Biochemist: The target is a DUF3630 family protein: MAKPFLTVLVKGSFPEAFGFVETLLQPLGFLLVNPDSGQITHWSDDGQQIAVSRTWIIDEAPTGKAKNVQFWQSGCDDLFVSWIDASPGWEFSFHLDGVTPELKVALATALSNAILVDLRLQYGEECALRIEFD

The starting nanobody, numbered sequentially, is: QVQLVESGGGLVQAGGSLRLSCAASGYIFDIFVIGWYRQAPGKERELVAGIIAINDYTYYADSVKGRFTISRDNAKNTVYLQMNSLKPEDTAVYYCAAVLLSLVLKFYWGQGTQVTVSS

This is the structural model for those sequences.
Amino acid sequence: MAKPFLTVLVKGSFPEAFGFVETLLQPLGFLLVNPDSGQITHWSDDGQQIAVSRTWIIDEAPTGKAKNVQFWQSGCDDLFVSWIDASPGWEFSFHLDGVTPELKVALATALSNAILVDLRLQYGEECALRIEFD
Amino acid sequence: QVQLVESGGGLVQAGGSLRLSCAASGYIFDIFVIGWYRQAPGKERELVAGIIAINDYTYYADSVKGRFTISRDNAKNTVYLQMNSLKPEDTAVYYCAAVLLSLVLKFYWGQGTQVTVSS
Repeated sequence: MAKPFLTVLVKGSFPEAFGFVETLLQPLGFLLVNPDSGQITHWSDDGQQIAVSRTWIIDEAPTGKAKNVQFWQSGCDDLFVSWIDASPGWEFSFHLDGVTPELKVALATALSNAILVDLRLQYGEECALRIEFD
Repeated sequence: QVQLVESGGGLVQAGGSLRLSCAASGYIFDIFVIGWYRQAPGKERELVAGIIAINDYTYYADSVKGRFTISRDNAKNTVYLQMNSLKPEDTAVYYCAAVLLSLVLKFYWGQGTQVTVSS
């Protein structure tokens, strides 16, 4: 069965756009640092979970080396977040497989309000937010 | 705009219990998420527990699961944190925090209440 994800276009530099993602996720209980391991992790192209720093993610997303990160609700329950460079900003995908229905709805609500209200003036004729299955 | 006032902190022995209260006022119907964070000396502020207002979903930091319970009383516009089986590592300033639906990128914070757990 196709897996759900939310995709948002966030305008600005990667540090600004990643900061938006962190700020949006924090009140929903998603942490960048895994509470069990104390690590921040991403997945390499060949499927290896690798410990990294926030600074490395910021520095290496524009180079294409950092393409994703895990946020954590618990030591074993993550929200996988990936991105692509989508000038004039960054397109973030929130991979919802394994996320509870309540948190899926909360995330969609937070993204919708951030775009339609907080950041409305940054968007013109473009697709800012999508719900997708693949 | 929302205002948050915490109460219920104090000194308690390890193994004891405390209940914190957070009274909310102002644009309270606009609250999207409300919960508790804590900050111990020399540490960063960390999530403790939260409630998503639209569906009453509750969530907890791993370090407090099974010991702490968050709840709310909508008639009193108050959120509670019941803290059981307290440990010295729970010693911190506890902050109530809220995010409004109309401004999801801004946290509103209370002034905090001290919890001290002695061994």

Structural biologist: However plausible they look, all the structures and binding effects here are computed, not measured.

Biochemist: What do the nanobody replacements F32E and L101H do?

Structural biologist: They bring a large predicted loss. In CDR1, Phe32 rests against target Leu28, Ala106, Thr109 and Ala110, while Leu101 in CDR3 meets target Asn113. The mutant has no reliable pose. Burying a charge in that mostly nonpolar patch is probably costly, though His101 may contribute.

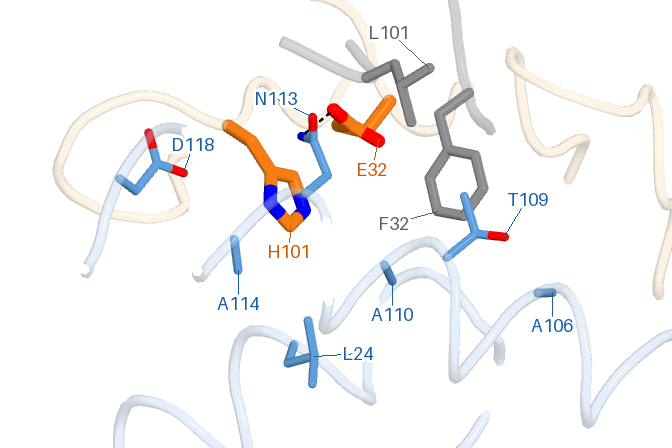
F32E and L101H near target Ala106, Ala110 and Asn113, with old side chains gray, new ones orange and target residues blue. In every panel, a dashed line is a polar contact in that particular model; the description keeps to bonds found in a majority of the models.

Biochemist: And I52L with Y57F, in CDR2?

Structural biologist: That mutant ranks far lower. Position 52 still touches target Ala106, and position 57 target Glu102 and Leu103. Binder Leu101 gains a backbone hydrogen bond to target Asn113, while binder Leu105 loses one to target Asp118. That exchange hardly explains the drop.

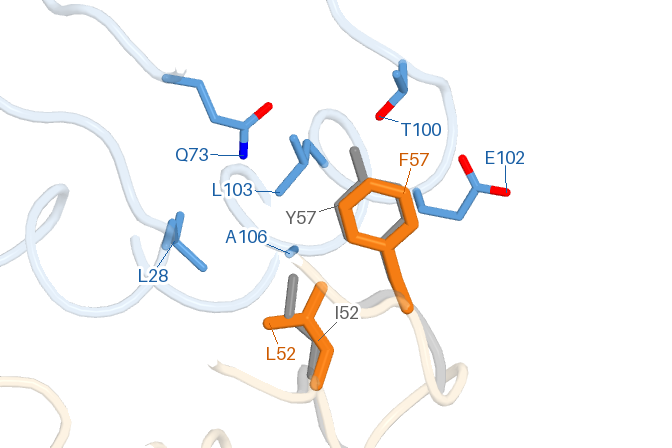
I52L and Y57F beside target Glu102, Leu103 and Ala106.

Biochemist: How about I54W with S102N?

Structural biologist: It is much less likely to bind, by the model, and has no dependable placement. Binder Ile54 only grazes target Val105 and Thr109, as binder Ser102 does target Val117 and Asp118. Larger side chains may crowd these edges.

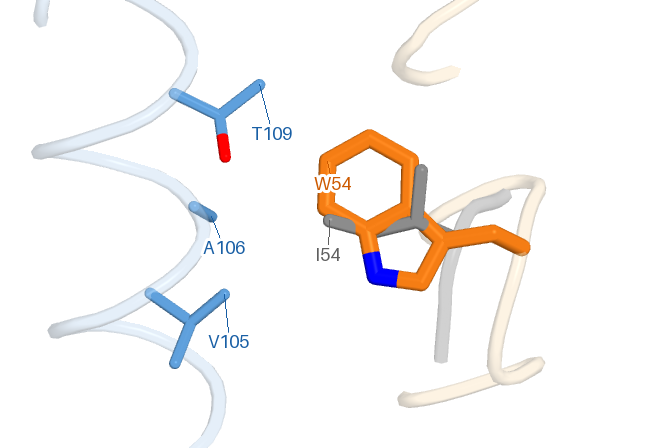
I54W overlaid on the earlier pose, near target Val105 and Thr109.

Biochemist: What if Y57F comes with V33P?

Structural biologist: The pair is predicted to be very harmful, leaving the pose uncertain. Binder Val33 normally lies against target Pro27. Proline removes a backbone NH and could distort CDR1, but its effect isn't isolated.

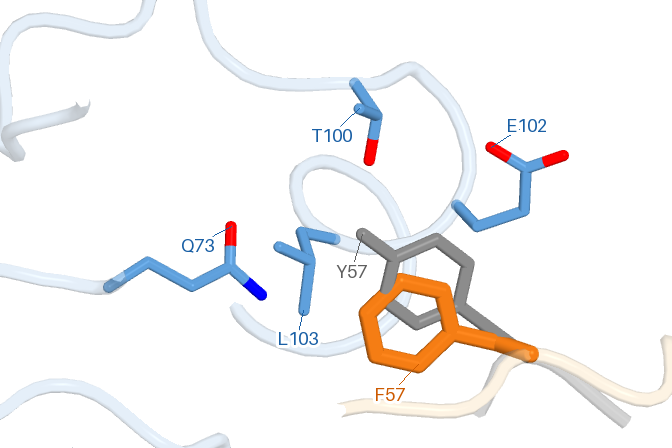
Y57F overlaid on the earlier pose, near target Glu102 and Leu103.

Biochemist: And F32D with Y57W?

Structural biologist: Another large predicted loss, without a trustworthy pose. Aspartate, like glutamate, probably suits Phe32's nonpolar patch poorly, and tryptophan may be too bulky where Tyr57 meets target Glu102 and Leu103.

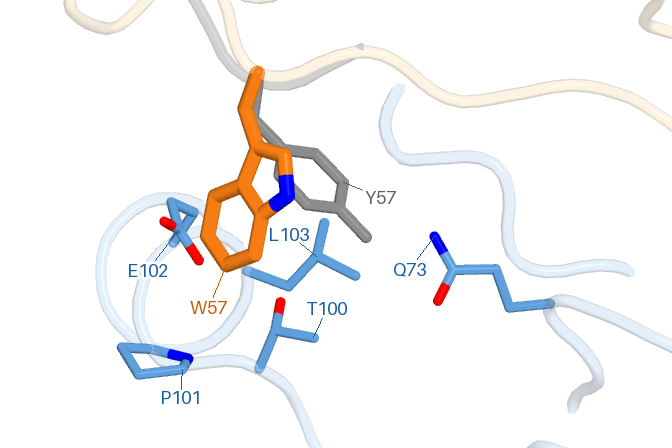
Y57W overlaid on the earlier pose, near target Thr100, Glu102 and Leu103.

Biochemist: What about Y59R, L101I and V104I together?

Structural biologist: They rank far lower, and no clear pose emerges. Binder Tyr59 hydrogen-bonds to the backbone of target Pro27 and covers Leu28 and Gly29, which flexible arginine may do poorly. The other replacements alter CDR3 where it meets target Ala110, Asn113 and Ala114, so the cause is unresolved.

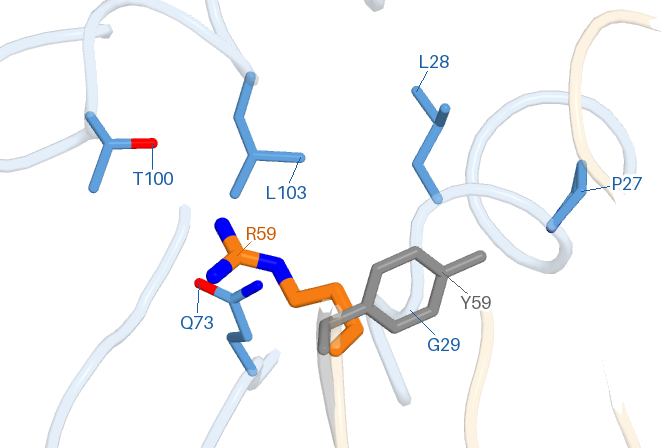
Y59R overlaid on the earlier pose, near target Pro27, Leu28 and Gly29.

Biochemist: How do F32Y, Y57K and F107N fare?

Structural biologist: They are predicted to be very harmful, with no settled pose. Phe32 gains a hydroxyl in nonpolar surroundings, position 57 loses its ring, and so does Phe107, which lies on target Gln26 and Pro27. Any of these could matter.

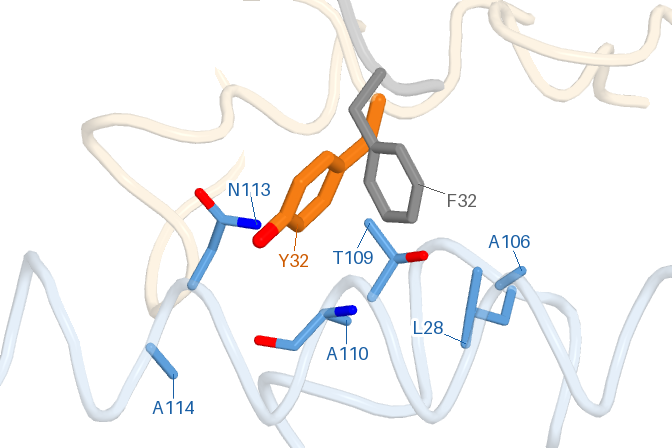
F32Y overlaid on the earlier pose, near target Leu28, Ala106 and Ala110.

Biochemist: And Y57F with F107Q?

Structural biologist: A predicted gain, making this the best design so far. Phe57 retains the contacts with target Glu102 and Leu103 without a hydroxyl. Gln107 keeps target Pro27 but stops pressing on Gln26, which gains a hydrogen bond from binder framework Tyr37. A polar neighbor may suit Gln26, though neither replacement is isolated.

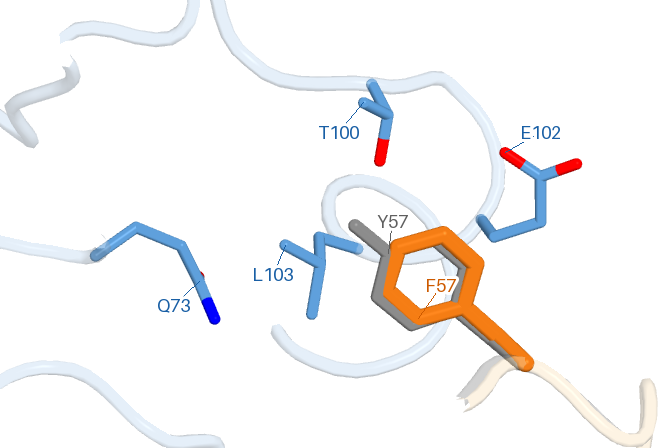
Y57F beside target Thr100, Glu102 and Leu103.

Biochemist: Building on that, what do I52T, F57S and S102F do?

Structural biologist: The mutant ranks far lower and cannot be placed reliably. Smaller, polar residues probably weaken CDR2's packing against target Ala106, Glu102 and Leu103. Binder position 102 also gains bulk where serine just brushes target Val117.

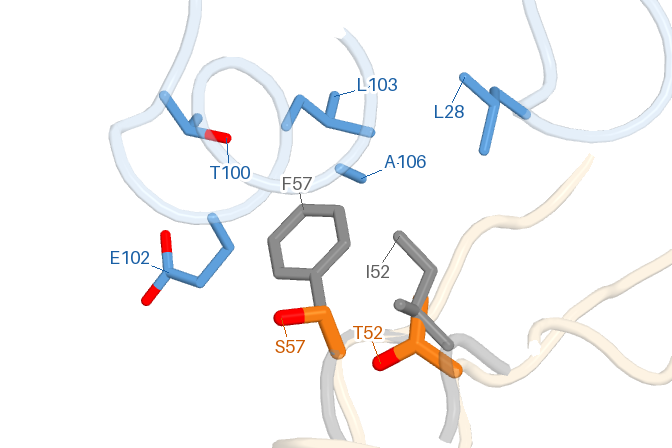
F57S and I52T overlaid on the earlier pose, near target Leu103 and Ala106.

Biochemist: What about I54A with F57I?

Structural biologist: That is much less likely to bind, by the model. Ala54 loses the light contact with target Val105 and Thr109, and Ile57 keeps target Glu102 but loses Leu103. Branched isoleucine may cover less of this surface than a flat ring.

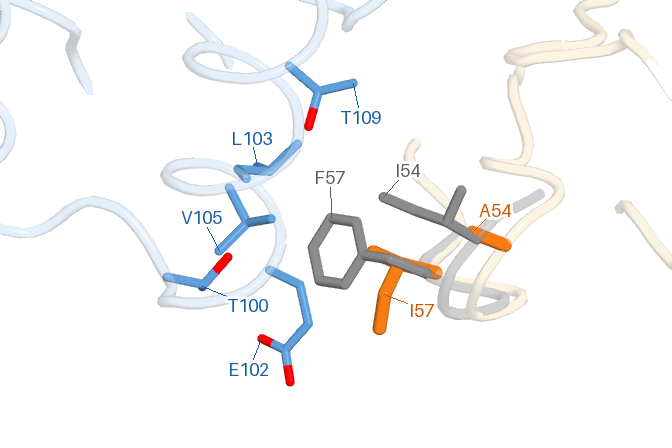
F57I and I54A near target Glu102, Leu103 and Val105.

Biochemist: And Y59W with L103R?

Structural biologist: They are predicted to be harmless, with no real gain, so neither is kept. Binder Arg103 forms a salt bridge with target Asp118, which leucine scarcely reaches. Trp59 covers target Pro27, Leu28 and Gly29 but lacks tyrosine's hydrogen bond, and binder Ile52 leaves target Ala106. These effects may cancel.

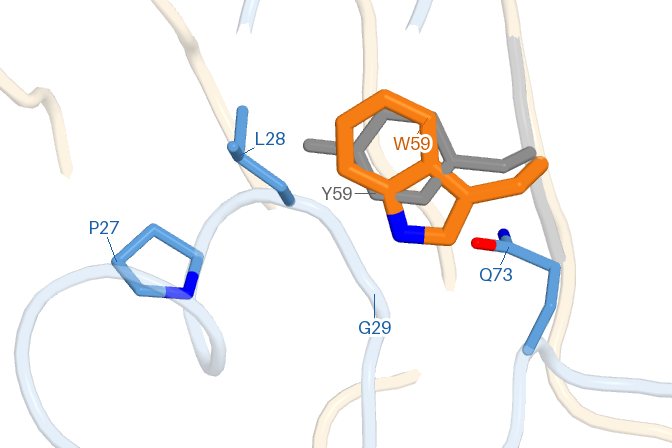
Y59W beside target Pro27, Leu28 and Gly29.

Biochemist: How about F29D with V104I?

Structural biologist: This ranks higher and becomes the best design so far. Binder position 29, in CDR1, has no lasting target contact either way. Ile104 keeps target Ala110, Ala114 and the backbone hydrogen bond to Asp118, but loses Asn113. Its extra carbon may fit the alanines better, though Asp29 could act indirectly.

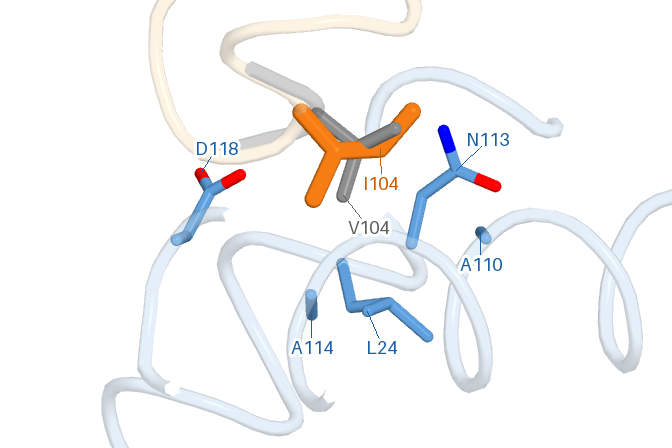
V104I beside target Ala110, Ala114 and Asp118.

Biochemist: From there, what do I52L and I54E give?

Structural biologist: A large predicted loss, with no convincing pose. Binder Ile52 now touches target Leu28 and Ala106. Leucine changes the branching there, and glutamate brings charge near target Val105 and Thr109, but the contacts leave the cause open.

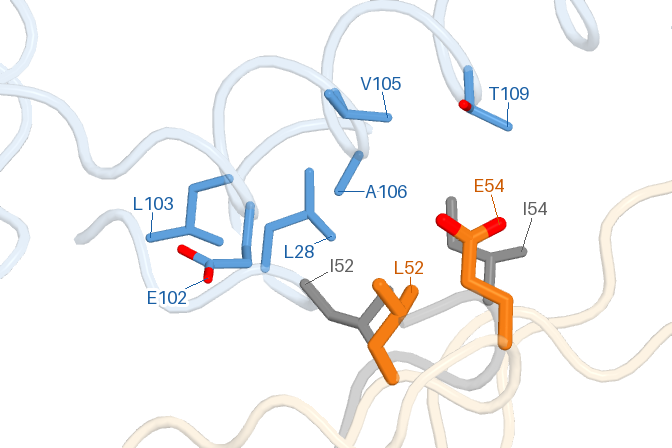
I52L and I54E overlaid on the earlier pose, near target Leu28, Val105 and Ala106.

Biochemist: And F57P with L105R?

Structural biologist: They are predicted to be very harmful, and the pose is undetermined. Proline removes the ring lying on target Thr100, Glu102 and Leu103. Binder Leu105 nestles against target Phe20 and Thr23, a site that probably resists arginine's charge.

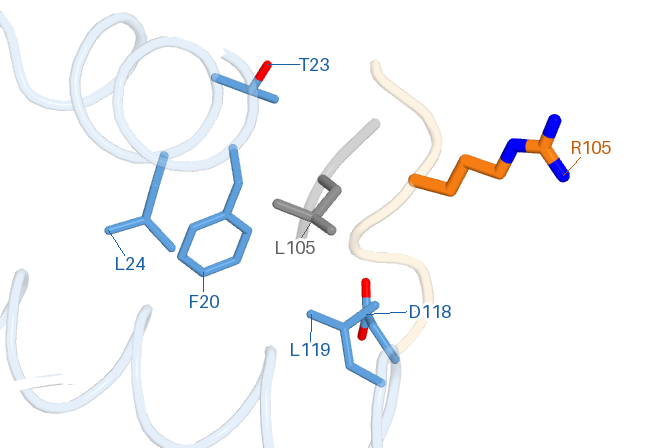
L105R overlaid on the earlier pose, near target Phe20, Thr23 and Leu119.

Biochemist: What about F57L with Y59W?

Structural biologist: That mutant ranks lower. Leu57 keeps target Glu102 and Leu103 but loses Thr100. Trp59 reaches target Gln73 yet gives up the hydrogen bond to Pro27, and binder Ile52 again leaves target Ala106. Binder Ile104 picks up target Asn113, apparently too little compensation.

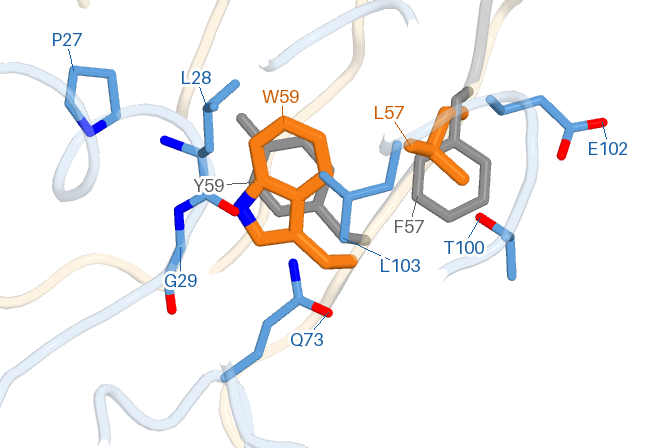
Y59W and F57L near target Pro27, Gln73 and Thr100.

Biochemist: And N55Y with F57Y?

Structural biologist: The predicted loss is large. Binder Tyr55 touches target Val105 in place of asparagine's packing and hydrogen bond with target Glu102, while the restored Tyr57 misses target Thr100. Binder Phe32 also loses target Ala110, and binder Leu105 its hydrogen bond to target Asp118, suggesting a wider shift.

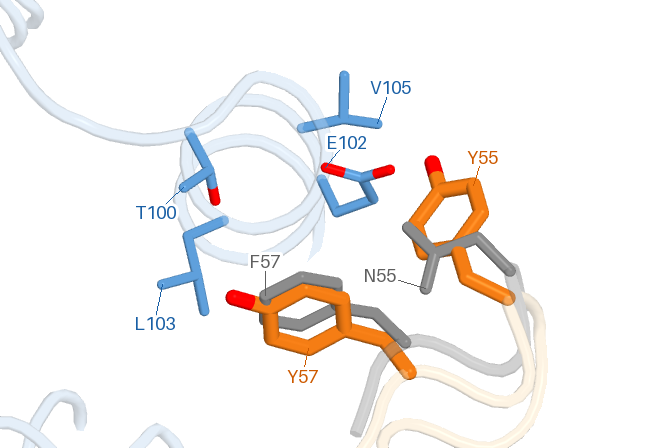
F57Y and N55Y near target Thr100, Glu102 and Val105.

Biochemist: What happens when I52L and I54E come with L103S?

Structural biologist: The mutant is more likely to bind, by the model, and all three are kept. Leu52 holds target Ala106 and trades Leu28 for Glu102, Glu54 makes no persistent contact, and binder Tyr59 adds packing on target Pro27. Binder Asn55 lets go of target Glu102, and binder Leu105 loses its hydrogen bond to target Asp118. Only L103S separates this from the earlier I52L and I54E mutant, so it makes the difference here. The contacts don't show why, since serine, like leucine, only skims Asp118.

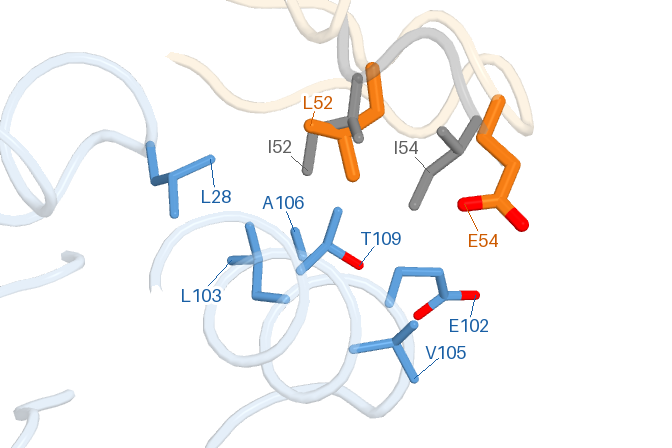
I52L and I54E near target Glu102, Val105 and Ala106.

Biochemist: Which design is best overall?

Structural biologist: That last one, carrying F29D, I52L, I54E, Y57F, L103S, V104I and F107Q. It ranks far higher than the start and has a confidently predicted interface: QVQLVESGGGLVQAGGSLRLSCAASGYIDDIFVIGWYRQAPGKERELVAGILAENDFTYYADSVKGRFTISRDNAKNTVYLQMNSLKPEDTAVYYCAAVLLSSILKQYWGQGTQVTVSS

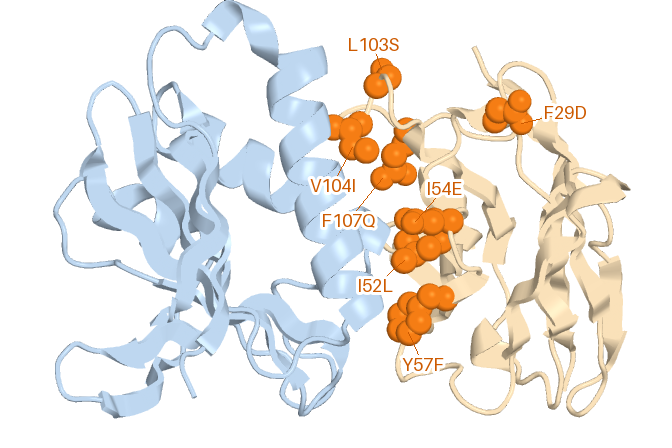
The final complex, with the target pale blue, the binder pale orange and side chains that differ from the start as orange spheres.

Biochemist: So what does this target want from a binder?

Structural biologist: The predictions favor nonpolar side chains against its helices: binder Phe32 over target Leu28, Ala106 and Ala110, Leu52 at Ala106, Val99 at Pro27, Ile104 at Ala110 and Ala114, and Leu105 at Phe20 and Leu119. They favor a flat ring at binder position 57, with phenylalanine covering target Thr100, Glu102 and Leu103, and tyrosine at 59 for both packing and a hydrogen bond to target Pro27. Polar binder residues Tyr37 and Gln107 hydrogen-bond to target Gln26, and small, polar serine at binder position 103 suits the final combination.

They disfavor mutants with charge at binder positions 32 or 105, proline at 33 or 57, no aromatic ring at 57, or extra bulk at 54, 55 or 102. Because the replacements come in groups, these preferences are inferences, and a combination that ranks low can rank high with one further change.